The target was a bacterial SnoaL-like domain-containing protein: MLTQEAIKELAIDWYKKLDVHVPMVEVLPLLADAELEMVFPEATVYGYAGFEGWFQRVIRIFFDEVHTVKSVESEISGDKATVKVVVQWEASVWNAPEPFSKRIKCDAFQTWEVKLNDAGKVIISKYIVDGLEYHEGSATL

The starting binder was a nanobody, numbered sequentially along its chain: QVQLVESGGALVQPGGSLRLSCAASGFTVSKYGMRWYRQAPGKEREWVAGMFLGGILISYEDSVKGRFTISRDDARNTVYLQMNSLKPEDTAVYYCNVFGRSKYWGQGTQVTVSS

Structure prediction before any mutation:
């Protein structure tokens, strides 16, 4: 059964996995495949293959990532929900051969669609980064 | 207020090249994700290319990889799309868009690839 609590647990689990750069096999169970659509600042990607291309790029670029969930608000209809997420994203990037890395800190505003899969687990079918608001002092690139 | 002005569209032969420009005002292009879209007649607008974090992340839709290059000029606050090896299926109105402010669309610039 799809609940507010299950959706919040999914969000927390998702960002923990992103923070520590888990292997693909550990993150894919949180995502739909055939219907997955993800919108990032630089790309719109589809399915596991599209996500893999994005994920493998970003985990090689960003390090010391910290996602801090600020809010998760959902509107549940049956076994589907629309979810609004506000999460603080911190990450470091080093643009070799620069002498120092740069630190990014912003709030990300996101809209997800989630559903129950055949095993009764909550999975993400749409993942839309709607916008970013940089904190004062954040590196801008 | 955010403004985006696309230019550089033209009629070209297959195999030709064009450089599109997206002049931005009301924000600094290097601080935001910048994306190119295109819309062929009777079709939905589709994402083509994007850049984030000043070009540390750059991505292309599969059909344009290796032919199109997104870039920027911070002094002119302008984003470019260099389009090489153009094909008839690249015919469309091309739009740039700033990520997170997707409600702001310009008029676009027409690219026509025809013999």
């Amino acid at each position: 059964m799809l609940t507010q609590e299950a959706i919040k647990e999914l969000a927390i689990d998702w960002y923990k996995k992103l923070d520590v750069h888990v292997p693909m096999v550990e993150v894919l169970p949180l995502l739909a495949d055939a219907e997955l659509e993800m919108v990032f600042p630089e790309a719109t990607v589809y399915g596991y293959a599209g996500f893999e291309g994005w994920f493998q790029r970003v985990i090689r670029i960003f390090f010391d990532e910290v996602h801090t969930v600020k809010s998760v608000e959902s509107e549940i209809s049956g076994d589907k929900a629309t979810v609004k997420v506000v999460v603080q994203w911190e990450a470091s990037v080093w643009n070799a051969p620069e002498p120092f890395s740069k630190r990014i800190k912003c709030d990300a505003f996101q809209t997800w669609e989630v559903k129950l899969n055949d095993a009764g687990k909550v999975i993400i079918s749409k993942y839309i980064v709607d916008g970013l608001e940089y904190h004062e002092g954040s590196a801008t690139l | 207020q955010v403004q985006l002005v696309e230019s550089g569209g033209a009629l070209v032969q297959p195999g030709g090249s064009l450089r599109l420009s997206c002049a931005a005002s009301g924000f600094t292009v290097s601080k935001y994700g910048m994306r190119w879209y295109r819309q062929a007649p009777g079709k939905e607008r589709e994402w083509v290319a994007g850049m984030f974090l000043g070009g540390i992340l750059i991505s292309y839709e599969d059909s344009v990889k290796g032919r199109f290059t997104i870039s920027r000029d911070d002094a002119r606050n302008t984003v470019y799309l260099q389009m090489n090896s153009l094909k008839p299926e690249d015919t469309a109105v091309y739009y740039c868009n700033v990520f997170g402010r997707s409600k702001y669309w310009g008029q676009g610039t027409q690219v026509t690839v025809s013999s």

The site comprised a target loop bearing Pro41 and Glu42, a helix bearing Arg57, Val58 and Ile61, neighboring Phe62, the strand from Val129 to Tyr134, and the tail ending in Leu141. The binder's CDR2 leaned against the helix and tail, while its CDR3 reached the strand. All structures and outcomes here were computed, and none was measured in an assay. Each trial was compared with the template, the best design up to that point.

Trial 1, Ser59→Glu, gave a far poorer predicted binder. The CDR2 serine had packed against target Glu42 and hydrogen-bonded to target Arg57. Glutamate formed a salt bridge with that arginine but also lay against Glu42, so extra length and like-charge repulsion may have outweighed the gain.

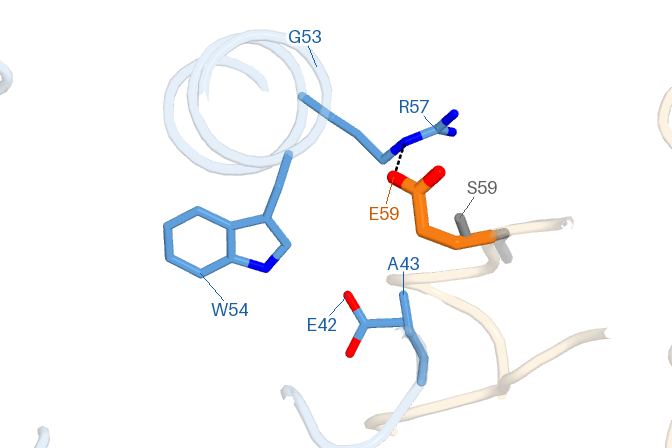
Ser59→Glu beside target Glu42, Ala43 and Arg57, with the old side chain gray, the new one orange and target residues blue. Each close-up shows one of several predicted models, with close polar atoms joined by dashes; the discussion ignores those that don't recur across predictions.

In trial 2, Gly33→Asn/Arg35→His/Leu57→Arg/Phe99→Leu underperformed severely in silico, yielding no reliable complex. Binder Arg35 had hydrogen-bonded to target Thr44, and binder Leu57 had rested on target Val58, Ile61 and Phe62. A charge on that nonpolar patch was plausibly costly, although no single edit could be blamed.

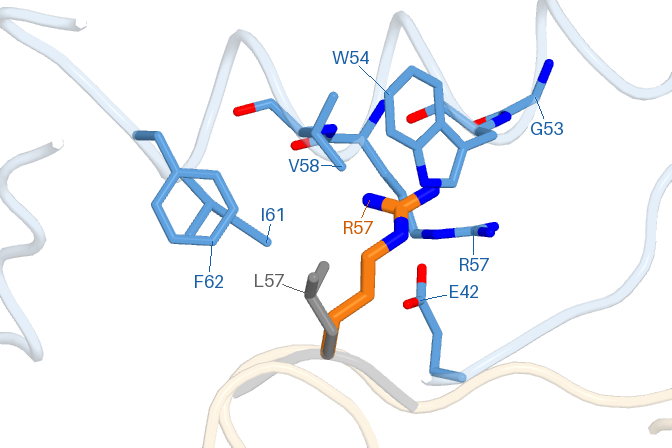
Leu57→Arg, laid onto the template's pose, near target Arg57, Val58, Ile61 and Phe62.

Trial 3, Phe52→Tyr/Ile56→Val/Ile58→Leu/Phe99→Gln, was computed to be highly unfavorable, and its placement was uncertain. Both binder phenylalanines had covered target Pro41, with Phe52 also reaching Leu132 and Phe99 reaching Phe40 and Val129. Adding polar groups there may have spoiled a largely hydrophobic contact.

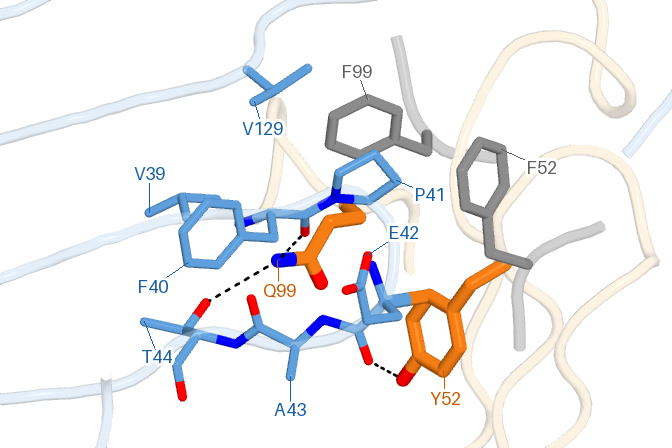
Phe99→Gln and Phe52→Tyr around target Phe40, Pro41 and Val129.

Lys31→Asn/Arg35→Lys/Leu53→Phe/Leu57→Lys, in trial 4, was much less likely to bind, by the model, and had no dependable pose. Binder Leu53 had fitted against target Phe62, Ile104 and Leu141, where a ring might have been too bulky. Lysine at 57 again put charge in place of a well-packed leucine, but the effects were inseparable.

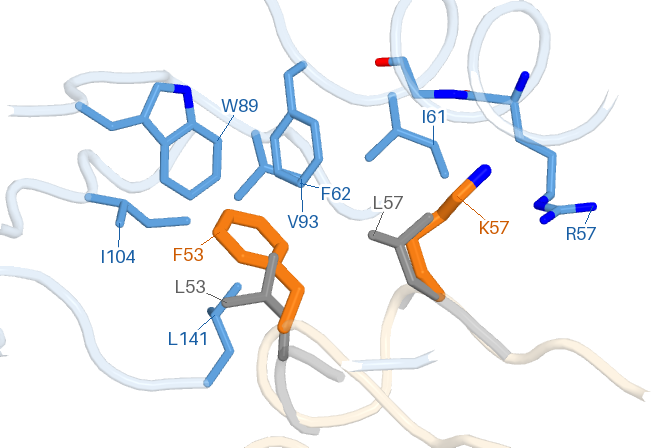
Leu53→Phe and Leu57→Lys, overlaid on the template's pose, near target Ile61, Phe62, Ile104 and Leu141.

Trial 5 combined Ser30→Ala/Phe52→Tyr/Leu53→Asn/Phe99→Leu and produced a far poorer predicted binder that could not be placed with confidence. Binder Ser30 had only grazed the target. The more likely liabilities were the hydroxyl at 52 and the amide at 53, both facing nonpolar target side chains.

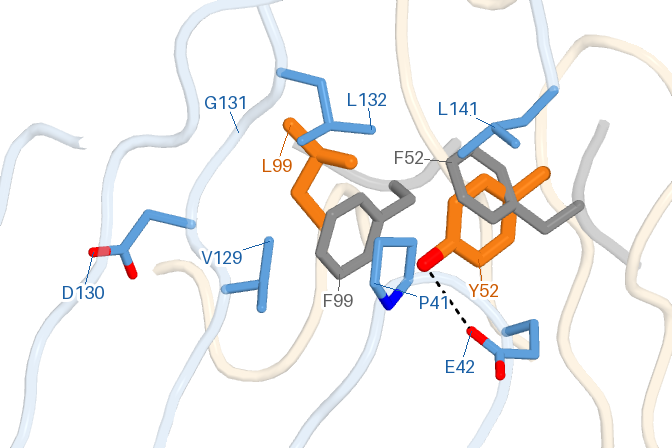
Phe99→Leu and Phe52→Tyr near target Pro41, Val129 and Leu132.

In trial 6, Ser59→Gln/Phe99→Pro underperformed by a wide margin in silico, again without a trustworthy complex. Proline removed the ring that had lain on target Phe40 and Pro41, and it could have distorted CDR3. Glutamine lengthened the side chain facing target Arg57. Either might have contributed.

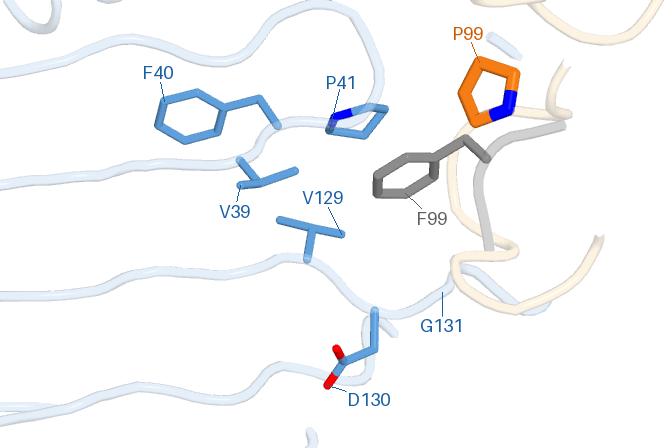
Phe99→Pro beside target Phe40, Pro41 and Val129.

Trial 7, Arg35→Asn, was computed to be unfavorable. This CDR1 position exchanged its hydrogen bond to target Thr44 for one to the Pro41 backbone and packed against Glu42, while binder Ser59 lost its contact with Glu42. Arginine's reach and positive charge may have suited this acidic loop better than a short, neutral amide.

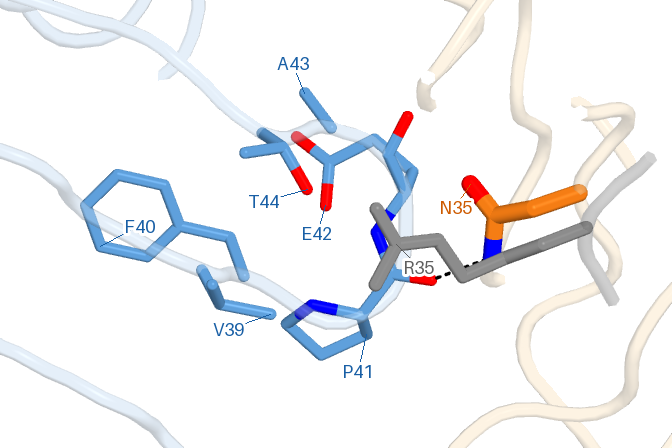
Arg35→Asn near target Pro41, Glu42 and Thr44.

Trial 8, Gly33→Ala, gave a better predicted binder and became the template. Glycine in CDR1 had scarcely reached target Pro41, whereas alanine packed against it. The methyl group probably filled a small gap beside the proline ring without burying a polar atom.

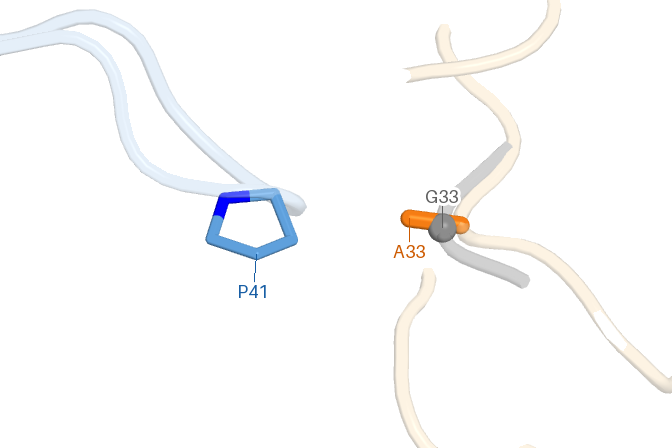
Gly33→Ala beside target Pro41.

With Ser59→Gln, trial 9 was less likely to bind, by the model. Serine made only light contact in this template. Glutamine hydrogen-bonded to target Glu42 and packed against Ala43, Trp54 and Arg57, but binder Phe99 lost contact with target Phe40. Since a neutral amide also fared poorly, length seemed to matter here as well as charge.

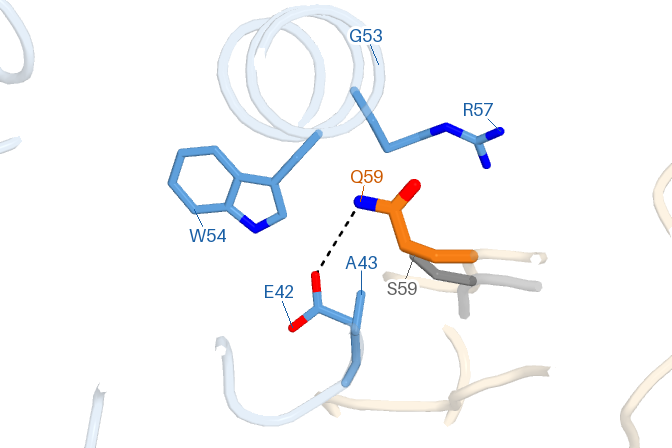
Ser59→Gln among target Glu42, Ala43, Trp54 and Arg57.

In trial 10, Ile56→Leu/Ser102→Arg outperformed the template in silico, and both edits were kept. Leucine touched target Val93 just as isoleucine had, and neither residue at 102 made a stable contact. Binder Arg101 newly packed against target Asp130. Added positive charge near the acidic strand might have helped, but the direct contacts did not explain the gain.

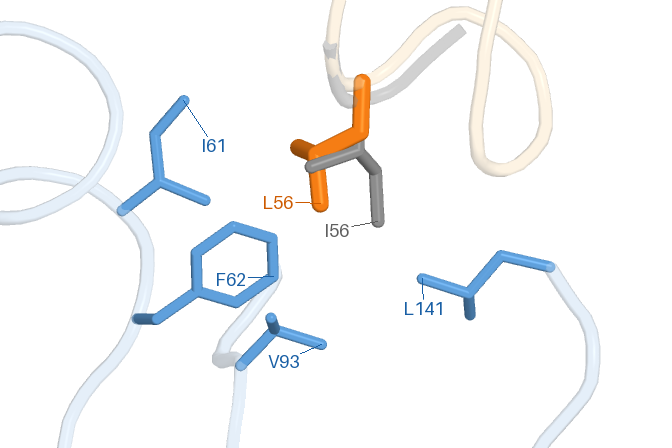
Ile56→Leu near target Ile61, Phe62, Val93 and Leu141.

Trial 11, Gly54→Leu/Ser59→Tyr/Phe99→Asn/Arg101→Tyr, was computed to be strongly unfavorable and gave no credible pose. Binder Arg101 had packed against target Phe109 and formed a salt bridge with Glu133, which tyrosine could not do. The other edits added bulk at two small positions and made position 99 polar, leaving several possible causes.

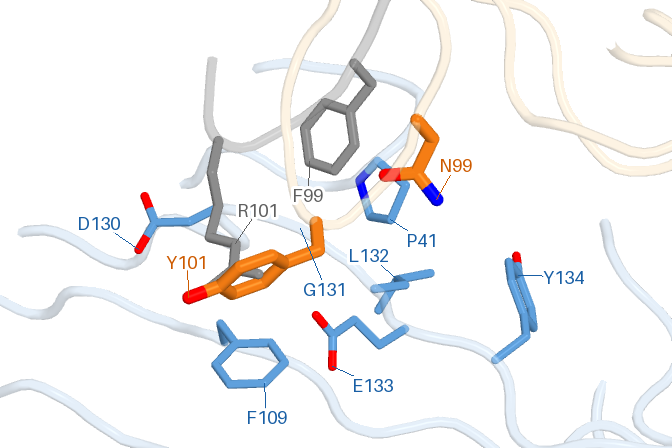
Phe99→Asn and Arg101→Tyr near target Pro41, Phe109, Asp130 and Glu133.

Thr28→Ser/Phe99→Leu/Gly100→Gln/Lys103→Asn made trial 12 more likely to bind, by the model, and all these edits were carried forward. Binder Leu99 retained target Pro41 and Gly131, gave up Phe40, Val129 and Asp130, and reached Leu132. The binder's Gln100 and Arg101 now formed main-chain hydrogen bonds with target Leu132, and its Asn103 bonded to the target Asp130 backbone. Position 28 stayed clear of the interface.

CDR3 thus appeared to have settled differently along the strand. This may have compensated for lost hydrogen bonds, including those from binder Arg35 to target Thr44 and binder Arg101 to target Asp130. No edit could be credited alone, although leucine at 99 was evidently not enough by itself to explain the setbacks of trials 2 and 5.

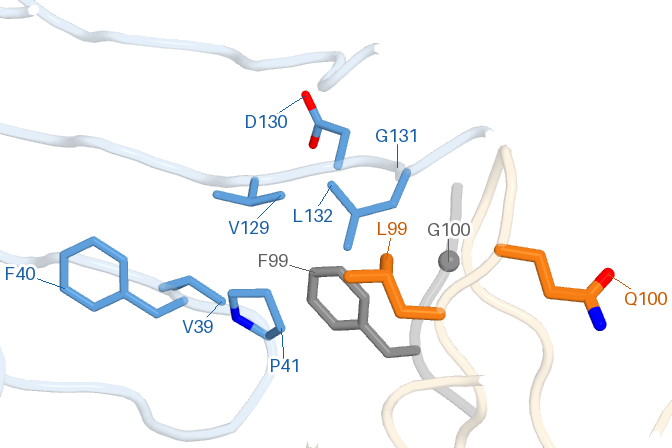
Phe99→Leu and Gly100→Gln beside target Pro41, Asp130, Gly131 and Leu132.

Trial 13, Ser28→Thr/Gln100→Ala, performed about the same in silico, so the template stood. Alanine preserved the main-chain bond to target Leu132, suggesting that the glutamine side chain was dispensable. Position 28 still had no lasting contact, and gains and losses elsewhere apparently balanced.

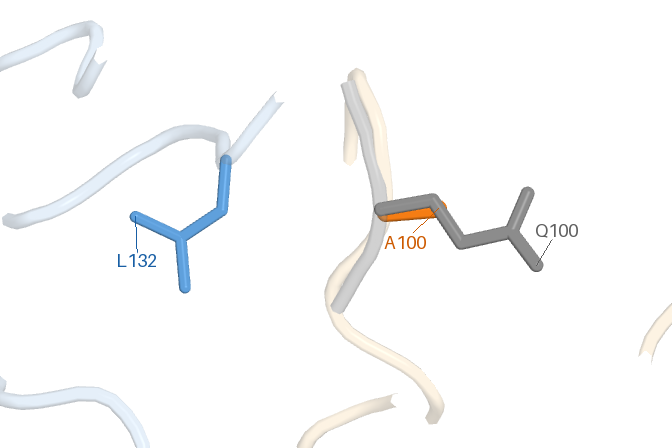
Gln100→Ala beside target Leu132.

In trial 14, Leu53→Asp/Leu56→Phe/Ser59→Asn/Arg102→Tyr was a much poorer predicted binder. Aspartate made a main-chain bond to target Leu141 but lost Phe62, and a carboxylate was probably ill suited to that hydrophobic corner. Binder Phe56 packed against target Asn95, Asn59 kept the bond to target Arg57, and Tyr102 only brushed target Asp130. Their separate effects remained unknown.

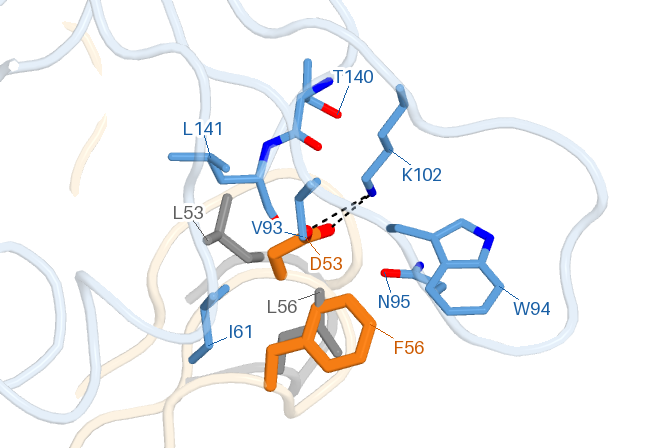
Leu53→Asp and Leu56→Phe near target Ile61, Asn95 and Leu141.

Trial 15, Ala33→Phe/Phe52→Ile/Leu56→Ile/Leu99→Tyr, underperformed badly in silico and had no well-defined pose. Binder positions 33, 52 and 99 had all packed against target Pro41. Reshaping them together, with a ring where a methyl had sufficed, may have crowded the proline.

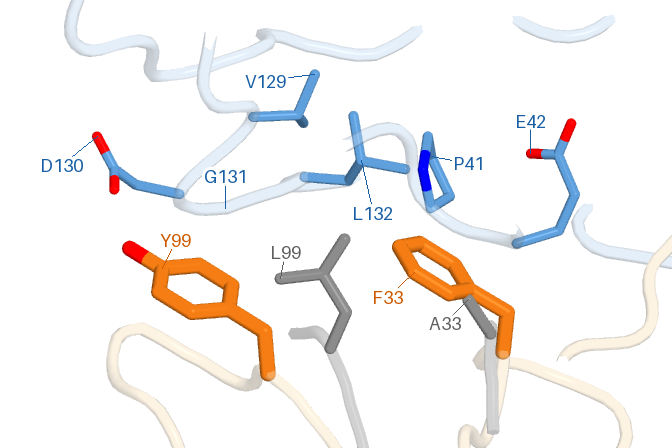
Leu99→Tyr and Ala33→Phe, laid onto the template's pose, around target Pro41, Gly131 and Leu132.

Leu56→Ile/Leu99→Tyr, in trial 16, was computed to be highly unfavorable. Isoleucine packed more fully than leucine, against target Ile61, Val93 and Leu141. Tyrosine, however, lay on target Asp130 and Gly131 and lost Pro41 and Leu132, while binder Gln100 lost its main-chain bond. Because earlier templates had tolerated Ile56, tyrosine was the likelier cause.

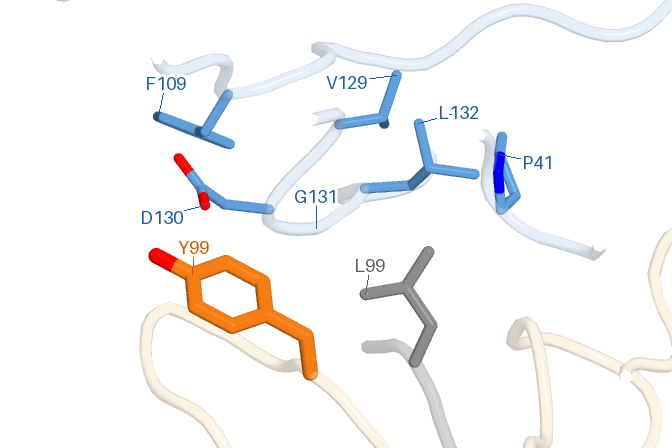
Leu99→Tyr near target Pro41, Asp130, Gly131 and Leu132.

Trial 17, Leu57→Gly, was far less likely to bind, by the model. The binder's leucine had spanned target Glu42, Arg57, Val58, Ile61 and Phe62, whereas glycine merely skimmed Glu42 and Arg57. Binder Phe52 also lost target Leu132. This single edit suggested that hydrophobic packing on the helix anchored CDR2.

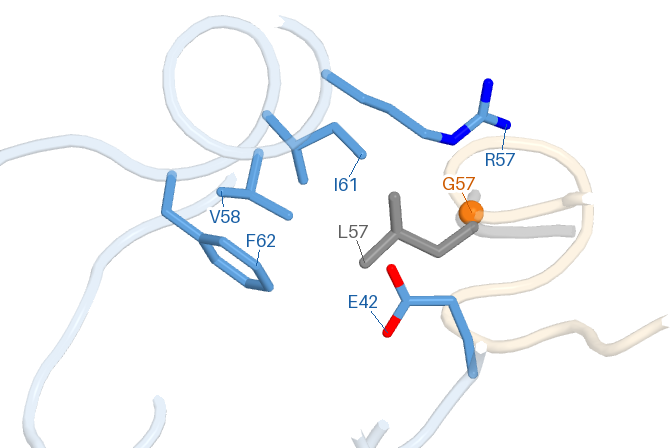
Leu57→Gly facing target Glu42, Arg57, Val58, Ile61 and Phe62.

The best design was that of trial 12, a far better predicted binder than the starting nanobody, with a confidently modelled interface. It carried Thr28→Ser/Gly33→Ala/Ile56→Leu/Phe99→Leu/Gly100→Gln/Ser102→Arg/Lys103→Asn.

Its sequence was: QVQLVESGGALVQPGGSLRLSCAASGFSVSKYAMRWYRQAPGKEREWVAGMFLGGLLISYEDSVKGRFTISRDDARNTVYLQMNSLKPEDTAVYYCNVLQRRNYWGQGTQVTVSS

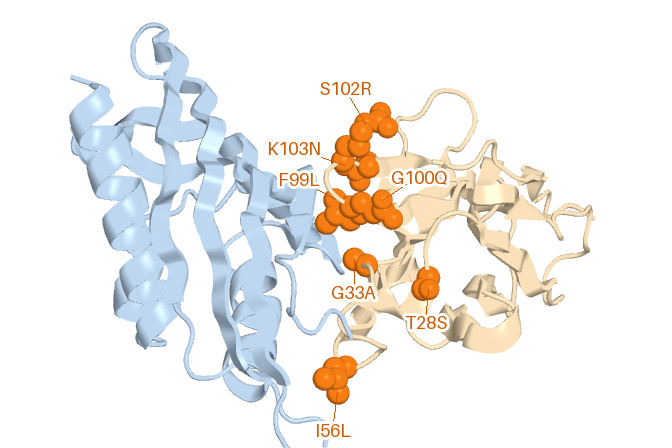
The whole final complex, with the target pale blue, the binder pale orange and side chains that differ from the start as orange spheres.

For this target, the predictions favored nonpolar cover over Pro41, supplied by a small alanine at binder position 33, phenylalanine at 52 and leucine at 99. They favored leucine at binder 57 against target Val58, Ile61 and Phe62, and leucine at 53 against target Phe62 and Leu141. Along the target's Glu42 loop, the preferred binder had arginine at 35, a compact serine at 59 and the untested framework Trp47. Its CDR3 bonded to the backbone of target Asp130 and Leu132, with Arg101 against target Phe109 and Glu133.

The clearest things to avoid, by the model, were removing the side chain at binder 57, lengthening the one at 59 and replacing Arg35 with a short amide. Combined edits also argued, less directly, against polar or charged groups at 52, 53, 57 and 99 and a bulky ring at 33. An added salt bridge or hydrogen bond was not in itself enough to improve predicted binding.